# Design review: a nanobody against a Sedimenticola Sel1 repeat protein

The target is a Sel1 repeat family protein from Sedimenticola.

Target sequence: MKPNRKLFLAAALAALISTPLHADLEAGLEAYAKGDHAEAYRQYKQAAEAGDVDAFGKLAGMYLYGVGTEKDYSKSYIWFGMAQHGGDKYAEKFKLAASSAMTLDKVKKAEEILAGYIKRLEE

Starting nanobody, numbered sequentially along the chain: QVQLVESGGGLVQPGGRLRLSCAASGFTIGEGIMQWYRQSPGTERELVAAIYSPGGATDYGDSVKGRFTISRDNAKTTVYLEMNSLKPEDTATYYCSALTWQGEYWGRGTQVTVSS

All structures and binding changes described here are computed, not measured.

## 1. Y52V/L99I

Computationally, the binder carrying Y52V/L99I binds less favorably than the starting design, which remains the reference. In the reference, binder Tyr52 in CDR2 lies against target Lys93 and Ala97, and binder Leu99 in CDR3 against target Tyr90, Lys93 and Phe94. The β-branched replacements may fit this helical surface poorly, but the variant has no reliable pose to confirm that.

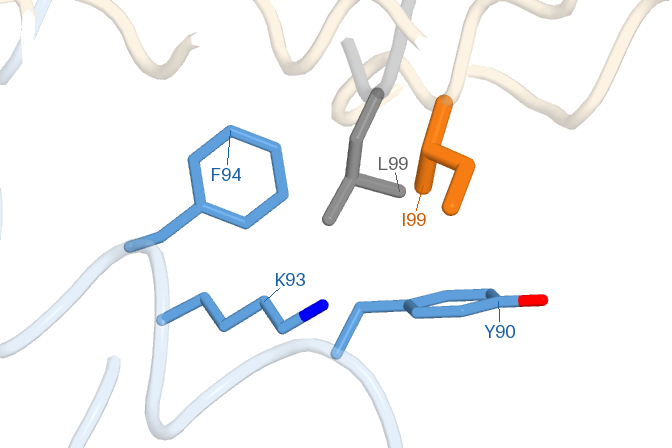
L99I beside target Tyr90, Lys93 and Phe94, with the old side chain gray, the new one orange and target residues blue. Throughout, dashed lines are the polar contacts of just the one model drawn; the text follows the consensus of the predictions, so the two can differ.

## 2. Y52F/P54Y

Here Y52F/P54Y sharply lowers predicted binding. Binder Pro54 normally nestles among target Leu64, Tyr73, Ala97 and Ala101, with a backbone hydrogen bond to target Ser100. Tyrosine may be too bulky for that site, while Y52F removes a hydroxyl nearby. The variant cannot be placed confidently on the target, and the two effects cannot be separated.

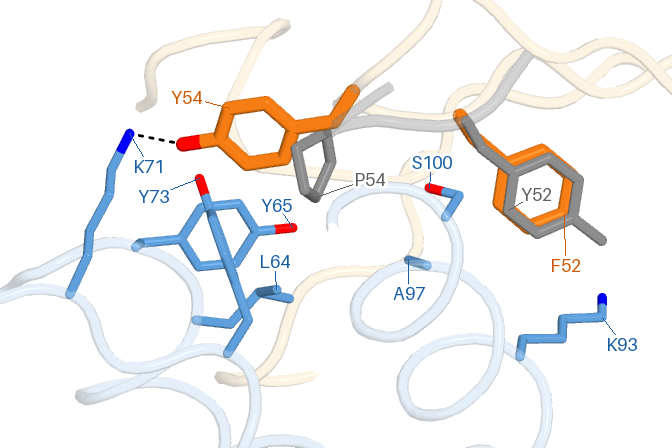
P54Y and Y52F with target Leu64, Tyr73, Lys93, Ala97 and Ser100.

## 3. E31R/Q102M

The E31R/Q102M variant looks like a better binder than the reference in the predictions. In CDR1, binder Arg31 keeps the glutamate's packing against target Tyr65 and also reaches target Val67. In CDR3, binder Met102 gives up the glutamine's hydrogen bond to target Tyr32 but stays against that ring and adds target Lys58.

A flexible, nonpolar methionine plausibly suits an aromatic ring and the aliphatic stem of a lysine, though either substitution could supply the gain. It comes despite the loss of the backbone hydrogen bond from binder Pro54 to target Ser100. Both substitutions enter the reference.

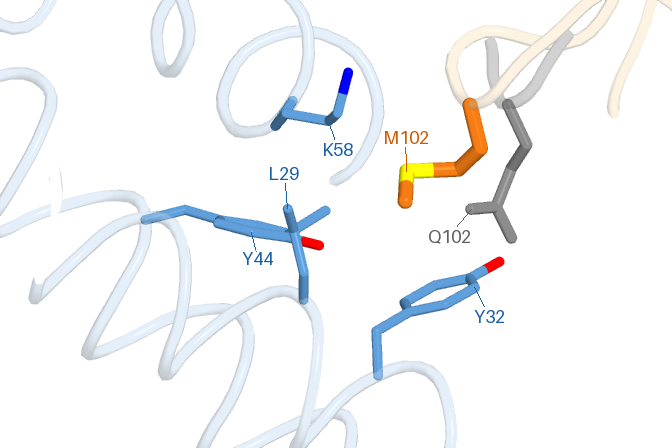
Q102M with target Leu29, Tyr32, Tyr44 and Lys58.

## 4. Y52E/T100Y

Y52E/T100Y is expected to weaken the complex greatly. In the current reference, binder Tyr52 only grazes target Lys93, and binder Thr100 in CDR3 only grazes target Phe94. These light contacts do not explain so large a loss, and no dependable pose shows where the new carboxylate or aromatic ring would go.

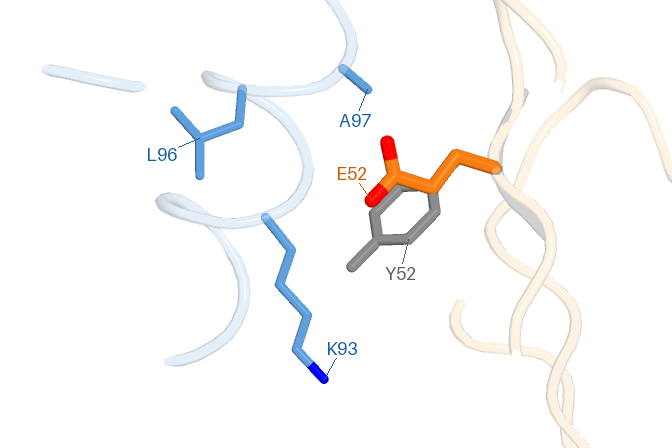
Y52E near target Lys93, Leu96 and Ala97.

## 5. S53G/P54E

The binder carrying S53G/P54E is computed to bind far less favorably than the reference. Binder Ser53 makes a backbone hydrogen bond to target Tyr65, whereas glycine merely brushes target Ala97. Binder Glu54 trades the proline's packing on target Leu64 and Ala97 for a salt bridge with target Lys71.

Other contacts shift too: binder Arg31 leaves target Val67 and gains a backbone hydrogen bond to Tyr65, while binder Tyr37 and Tyr52 pick up target Lys93 and Leu96, respectively. The new interactions apparently cannot make up for a CDR2 that is probably more flexible and less well seated.

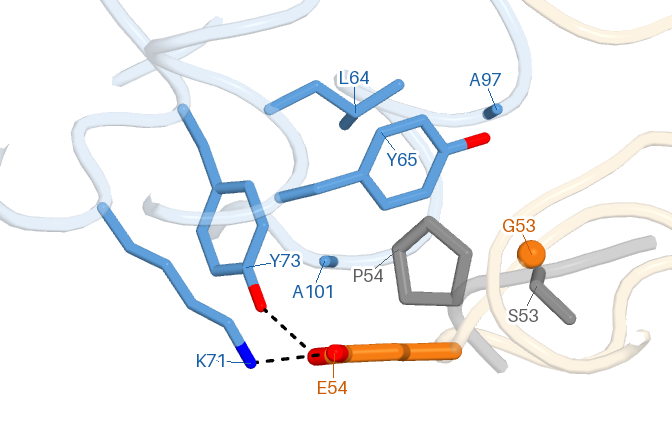
P54E and S53G with target Leu64, Tyr65, Lys71 and Ala97.

## 6. S53G/T100S

Here S53G/T100S lowers modelled binding by a wide margin. Binder Gly53 again lacks the hydrogen bond to target Tyr65, and binder Pro54 shifts from target Ala97 to Tyr65. Binder residue 100 skims target Phe94 as either threonine or serine. Glycine loosening CDR2 would explain both this result and the previous one, although neither isolates S53G.

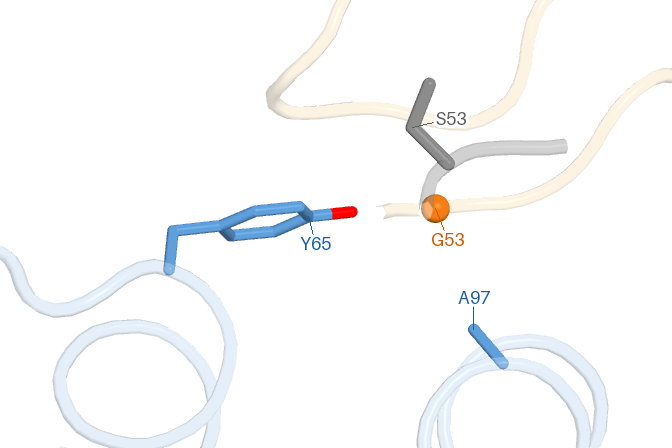
S53G with target Tyr65 and Ala97.

## 7. G30V/Y52W

The G30V/Y52W variant is predicted to be a much worse binder than the reference. Before the change, binder Gly30 in CDR1 has only marginal contact with target Tyr65, as does binder Tyr52 with target Lys93. Valine restricts the backbone and tryptophan needs more room, so either might distort its loop. Without a trustworthy pose, this remains conjecture.

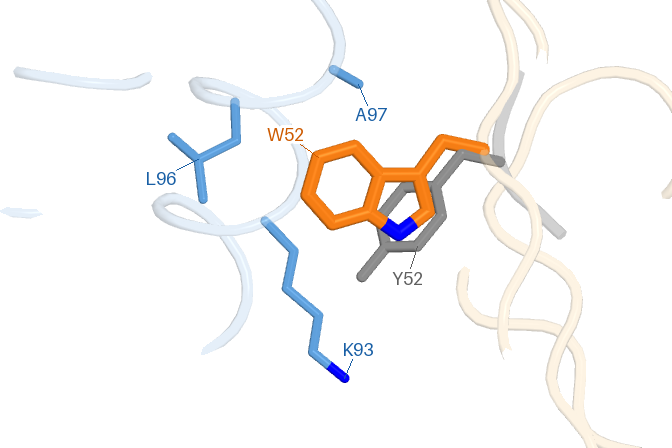
Y52W beside target Lys93, Leu96 and Ala97.

## 8. R31Q/A57L

R31Q/A57L is expected to strengthen the complex. Binder Gln31 stays against target Tyr65 but gives up the arginine's contact with target Val67. In CDR2, binder Ala57 has no consistent partner, whereas leucine reaches target Leu96, which binder Tyr52 now also packs against.

Covering this hydrophobic side chain on the target helix is a plausible source of the gain, though removing the charge at binder position 31 may contribute. Both substitutions are carried forward.

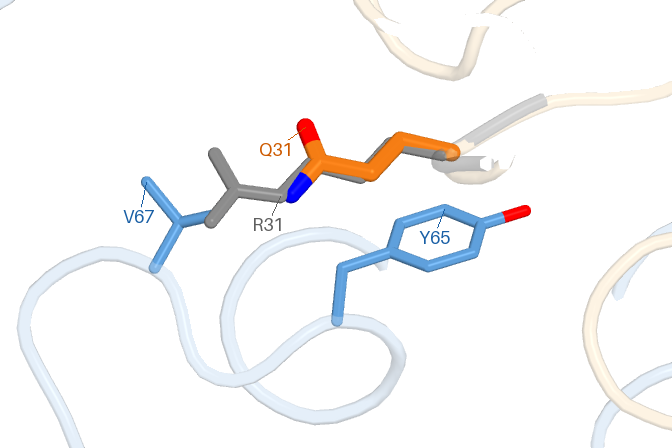
R31Q with target Tyr65 and Val67.

## 9. Q31E/P54L

Computationally, the binder carrying Q31E/P54L binds far less favorably than the new reference. Binder Gln31 ordinarily rests on target Tyr65, and binder Pro54 on target Leu64, Tyr73 and Ala97; the variant has no convincing placement. Glutamate at position 31 packs on the same tyrosine in the starting design, so suspicion falls more on P54L, which keeps a hydrophobic side chain but removes the constraining ring.

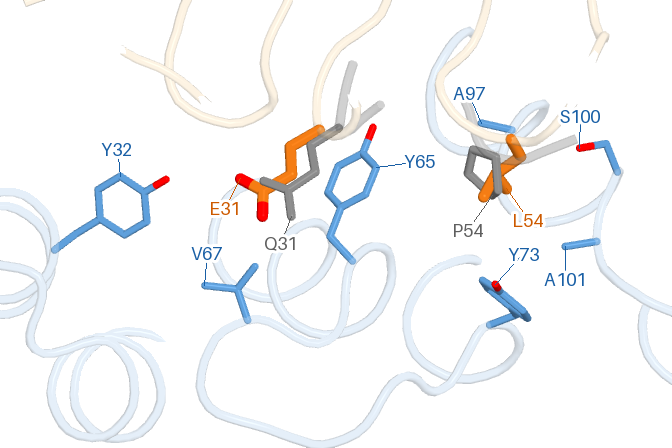
P54L and Q31E with target Tyr65, Val67, Tyr73 and Ala97.

## 10. G32L/Y52K

Here G32L/Y52K greatly reduces predicted binding. In CDR1, binder Leu32 loses the glycine's backbone hydrogen bond to target Tyr65 and scarcely meets that residue. Binder Lys52 lies against target Lys93 and Ala97 instead of Lys93 and Leu96, bringing like charges together. Binder Leu57 also leaves target Leu96, and binder Trp101 leaves target Val67. Lost hydrophobic cover and charge repulsion may both matter.

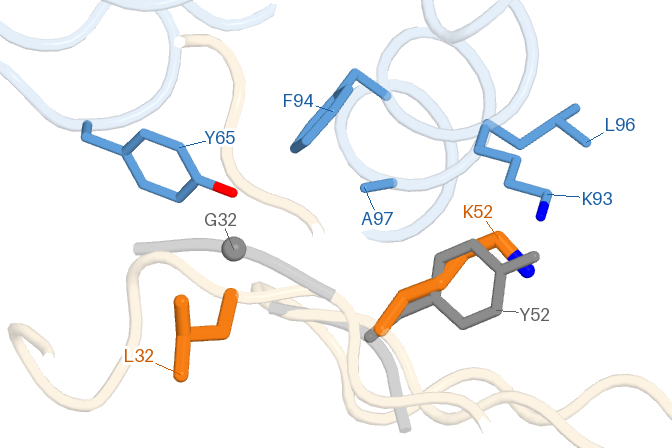
Y52K and G32L with target Tyr65, Lys93, Leu96 and Ala97.

## 11. Q35Y/P54L

As modelled, the Q35Y/P54L variant looks like a far worse binder than the reference. It replaces binder Gln35, a CDR1 residue that hydrogen-bonds to target Lys93, with a bulky ring, and again removes the proline seated against target Leu64, Tyr73 and Ala97. No reliable pose emerges. The recurrence casts further doubt on P54L and leaves the cost of Q35Y unknown.

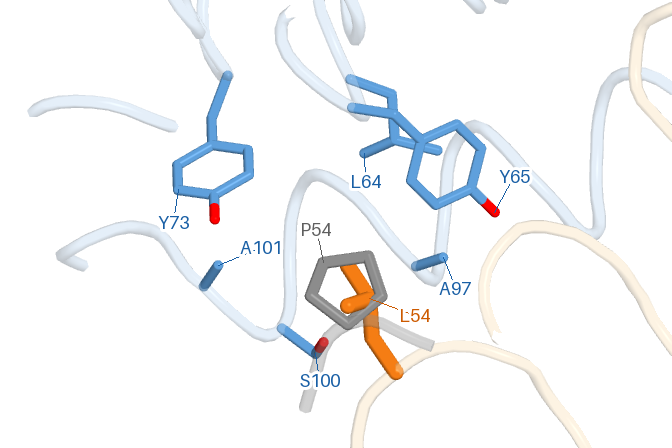
P54L among target Leu64, Tyr73, Ala97 and Ala101.

## 12. Q31E/M102D

Q31E/M102D is expected to weaken the complex severely. Binder residue 31 still packs against target Tyr65, but binder Asp102 hardly reaches target Tyr32 and Lys58, the methionine's partners. The short carboxylate forms no salt bridge with the lysine, suggesting that this site rewards reach and nonpolar surface over an opposite charge. Q31E may share the cost.

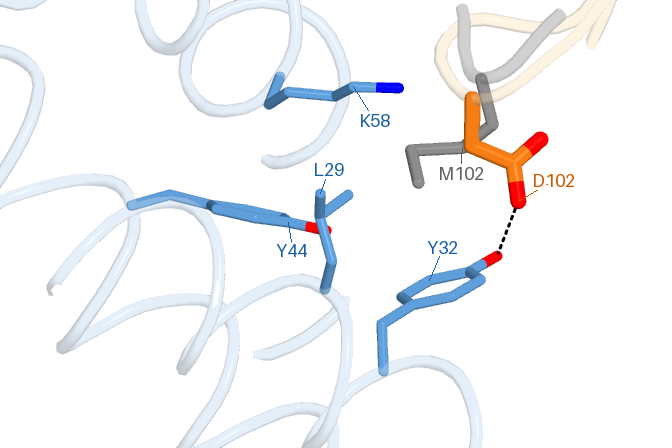
M102D with target Leu29, Tyr32, Tyr44 and Lys58.

## 13. Y52D/T100S

The binder carrying Y52D/T100S is computed to bind less favorably than the reference. Binder Asp52 contacts target Ala97 in place of Lys93 and Leu96, while binder Ser100, like the threonine, only brushes target Phe94. Binder Pro54 loses target Ala97, and binder Trp101 loses target Met62. A small acid probably cannot cover the helix as the tyrosine ring does.

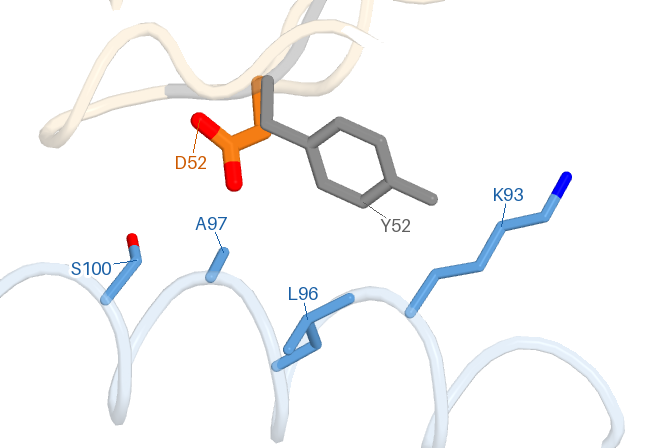
Y52D with target Lys93, Leu96, Ala97 and Ser100.

## 14. I33L/W101V

Here I33L/W101V lowers predicted binding. Binder Trp101 in CDR3 spans target Tyr32, Lys58, Gly61, Met62, Tyr65 and Val67. Valine instead packs against target Gly61, Phe80 and Phe94, with a backbone hydrogen bond to Lys58. In CDR1, binder Leu33 retains target Lys93 but loses the isoleucine's contact with Phe94. Target Gly61 has no side chain and likely leaves a hollow that a broad ring fills better than valine, though I33L may also hurt.

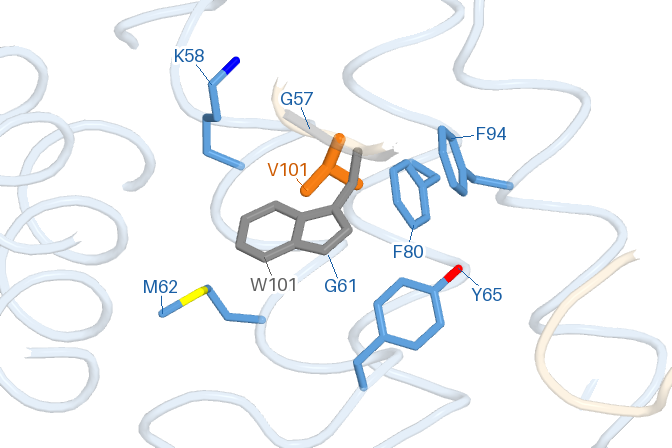
W101V with target Lys58, Gly61, Met62, Tyr65, Phe80 and Phe94.

## 15. G30V/Y52D

The G30V/Y52D variant looks like a much worse binder than the reference in the predictions. Binder Asp52 again settles on target Ala97 instead of Lys93 and Leu96, and binder Val30 remains at the fringe of target Tyr65. Binder Gly32 loses its backbone hydrogen bond to that tyrosine, and binder Leu57 loses target Leu96. The drop exceeds that of Y52D/T100S, suggesting that G30V costs more than T100S, perhaps by reshaping CDR1.

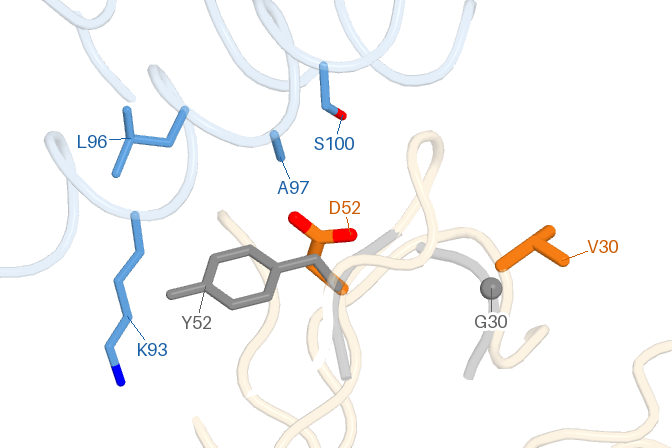
Y52D and G30V, shown with target Lys93, Leu96 and Ala97.

## 16. Y52H/P54T

Y52H/P54T is expected to leave the complex much weaker. Binder His52 meets target Ala97 rather than Lys93 and Leu96. Binder Thr54 keeps target Leu64 and hydrogen-bonds to the backbone of Ala97, but no longer packs against Tyr73. The hydrogen bond from binder Ser53 to target Tyr65 also disappears. As with P54E, a new polar contact seems a poor exchange for the original CDR2 fit.

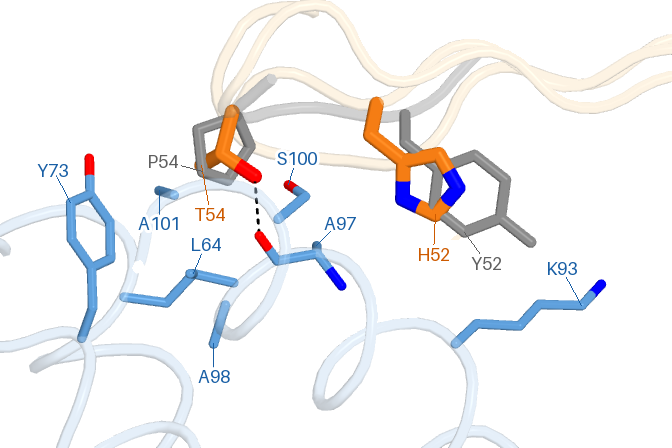
P54T and Y52H with target Leu64, Tyr73, Lys93 and Ala97.

## 17. G32S/W101F

Computationally, the binder carrying G32S/W101F binds more favorably than the reference. Binder Phe101 preserves the tryptophan's packing against target Tyr32, Lys58, Gly61, Met62 and Tyr65, giving up only Val67. Binder Ser32 loses the glycine's backbone hydrogen bond and just grazes target Tyr65.

The contacts alone do not explain the gain. The smaller aromatic ring may sit more comfortably over target Gly61, or serine may steady CDR1. This variant becomes the reference.

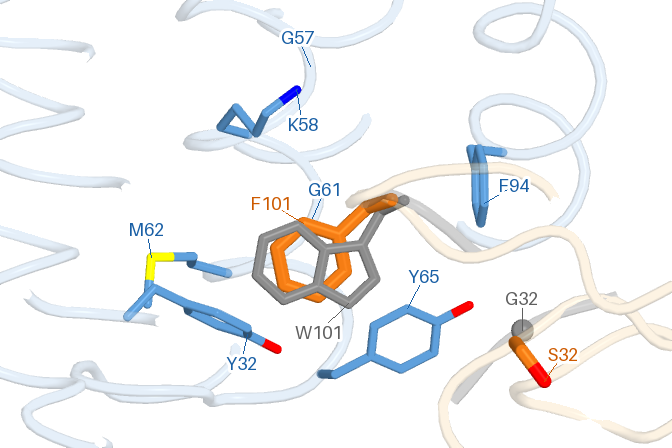
W101F and G32S with target Tyr32, Lys58, Gly61, Met62 and Tyr65.

## 18. Q31R/F101L

Here Q31R/F101L lowers computed binding. Binder Arg31 adds target Val67 to its contact with Tyr65. Binder Leu101 keeps target Gly61 and Tyr65 and makes a backbone hydrogen bond to Lys58, but loses the ring's packing against Tyr32, Lys58 and Met62. Binder Met102 also parts from target Lys58. Together with W101V, this suggests that aliphatic side chains cover this site less well than aromatic ones, although reversing R31Q may contribute.

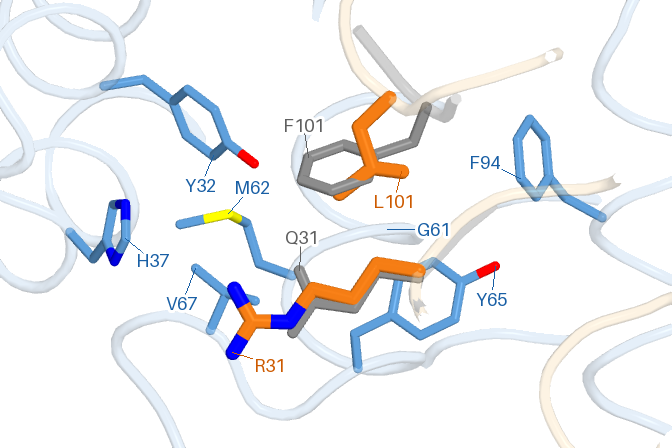
F101L and Q31R with target Tyr32, Gly61, Met62, Tyr65 and Val67.

## 19. S53T/P54L

The S53T/P54L variant is predicted to be a far worse binder than the reference. Binder Thr53 leans on target Tyr65 without the serine's backbone hydrogen bond, and binder Leu54 keeps target Tyr73 but loses Leu64 and Ala97. A new backbone hydrogen bond from binder Gln31 to target Tyr65 does not rescue the variant. Disturbed CDR2 geometry is again a likely cause.

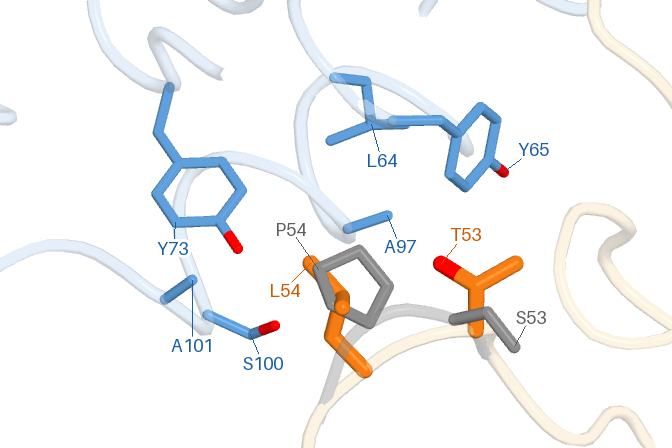
P54L and S53T with target Leu64, Tyr65, Tyr73 and Ala97.

## The resulting design

The best design is variant 17, which carries E31Q/G32S/A57L/W101F/Q102M relative to the start. It is predicted to bind far better than the starting nanobody, and its interface is modelled with confidence.

Final sequence: QVQLVESGGGLVQPGGRLRLSCAASGFTIGQSIMQWYRQSPGTERELVAAIYSPGGLTDYGDSVKGRFTISRDNAKTTVYLEMNSLKPEDTATYYCSALTFMGEYWGRGTQVTVSS

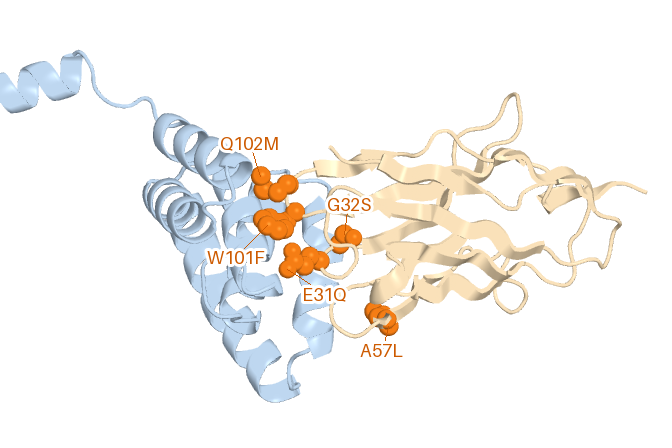
The whole final complex, with the target pale blue, the binder pale orange and side chains that differ from the start as orange spheres.

## What this target wants from a binder

Every variant pairs two substitutions, so preferences at single positions are inferences.

In CDR3, the predictions favor an aromatic ring at position 101, lying over target Gly61 and against Tyr32, Lys58, Met62 and Tyr65. Phenylalanine serves in the best design, while variants with valine or leucine fall behind. Binder position 102 appears to suit a long nonpolar side chain such as methionine rather than a short acid. Binder Leu99 covers target Tyr90 and Phe94, and binder Glu104, never varied, hydrogen-bonds to that tyrosine.

In CDR2, they favor keeping Tyr52, Ser53 and Pro54. The tyrosine lies along target Lys93, Leu96 and Ala97, the serine's backbone bonds to target Tyr65, and the proline fits against target Leu64, Tyr73 and Ala97. Every variant altering this stretch fares worse, even with a conservative replacement or a new salt bridge. A hydrophobic side chain such as leucine at binder position 57 extends the interface over target Leu96.

In CDR1, position 31 packs against target Tyr65 as glutamate, arginine or glutamine, with glutamine in the best design. Binder Ile33 packs against target Lys93 and Phe94, and binder Gln35 hydrogen-bonds to that lysine. The predictions favor avoiding bulk at binder positions 30 and 32, and throughout the interface they disfavor trading nonpolar packing for charge or an isolated hydrogen bond.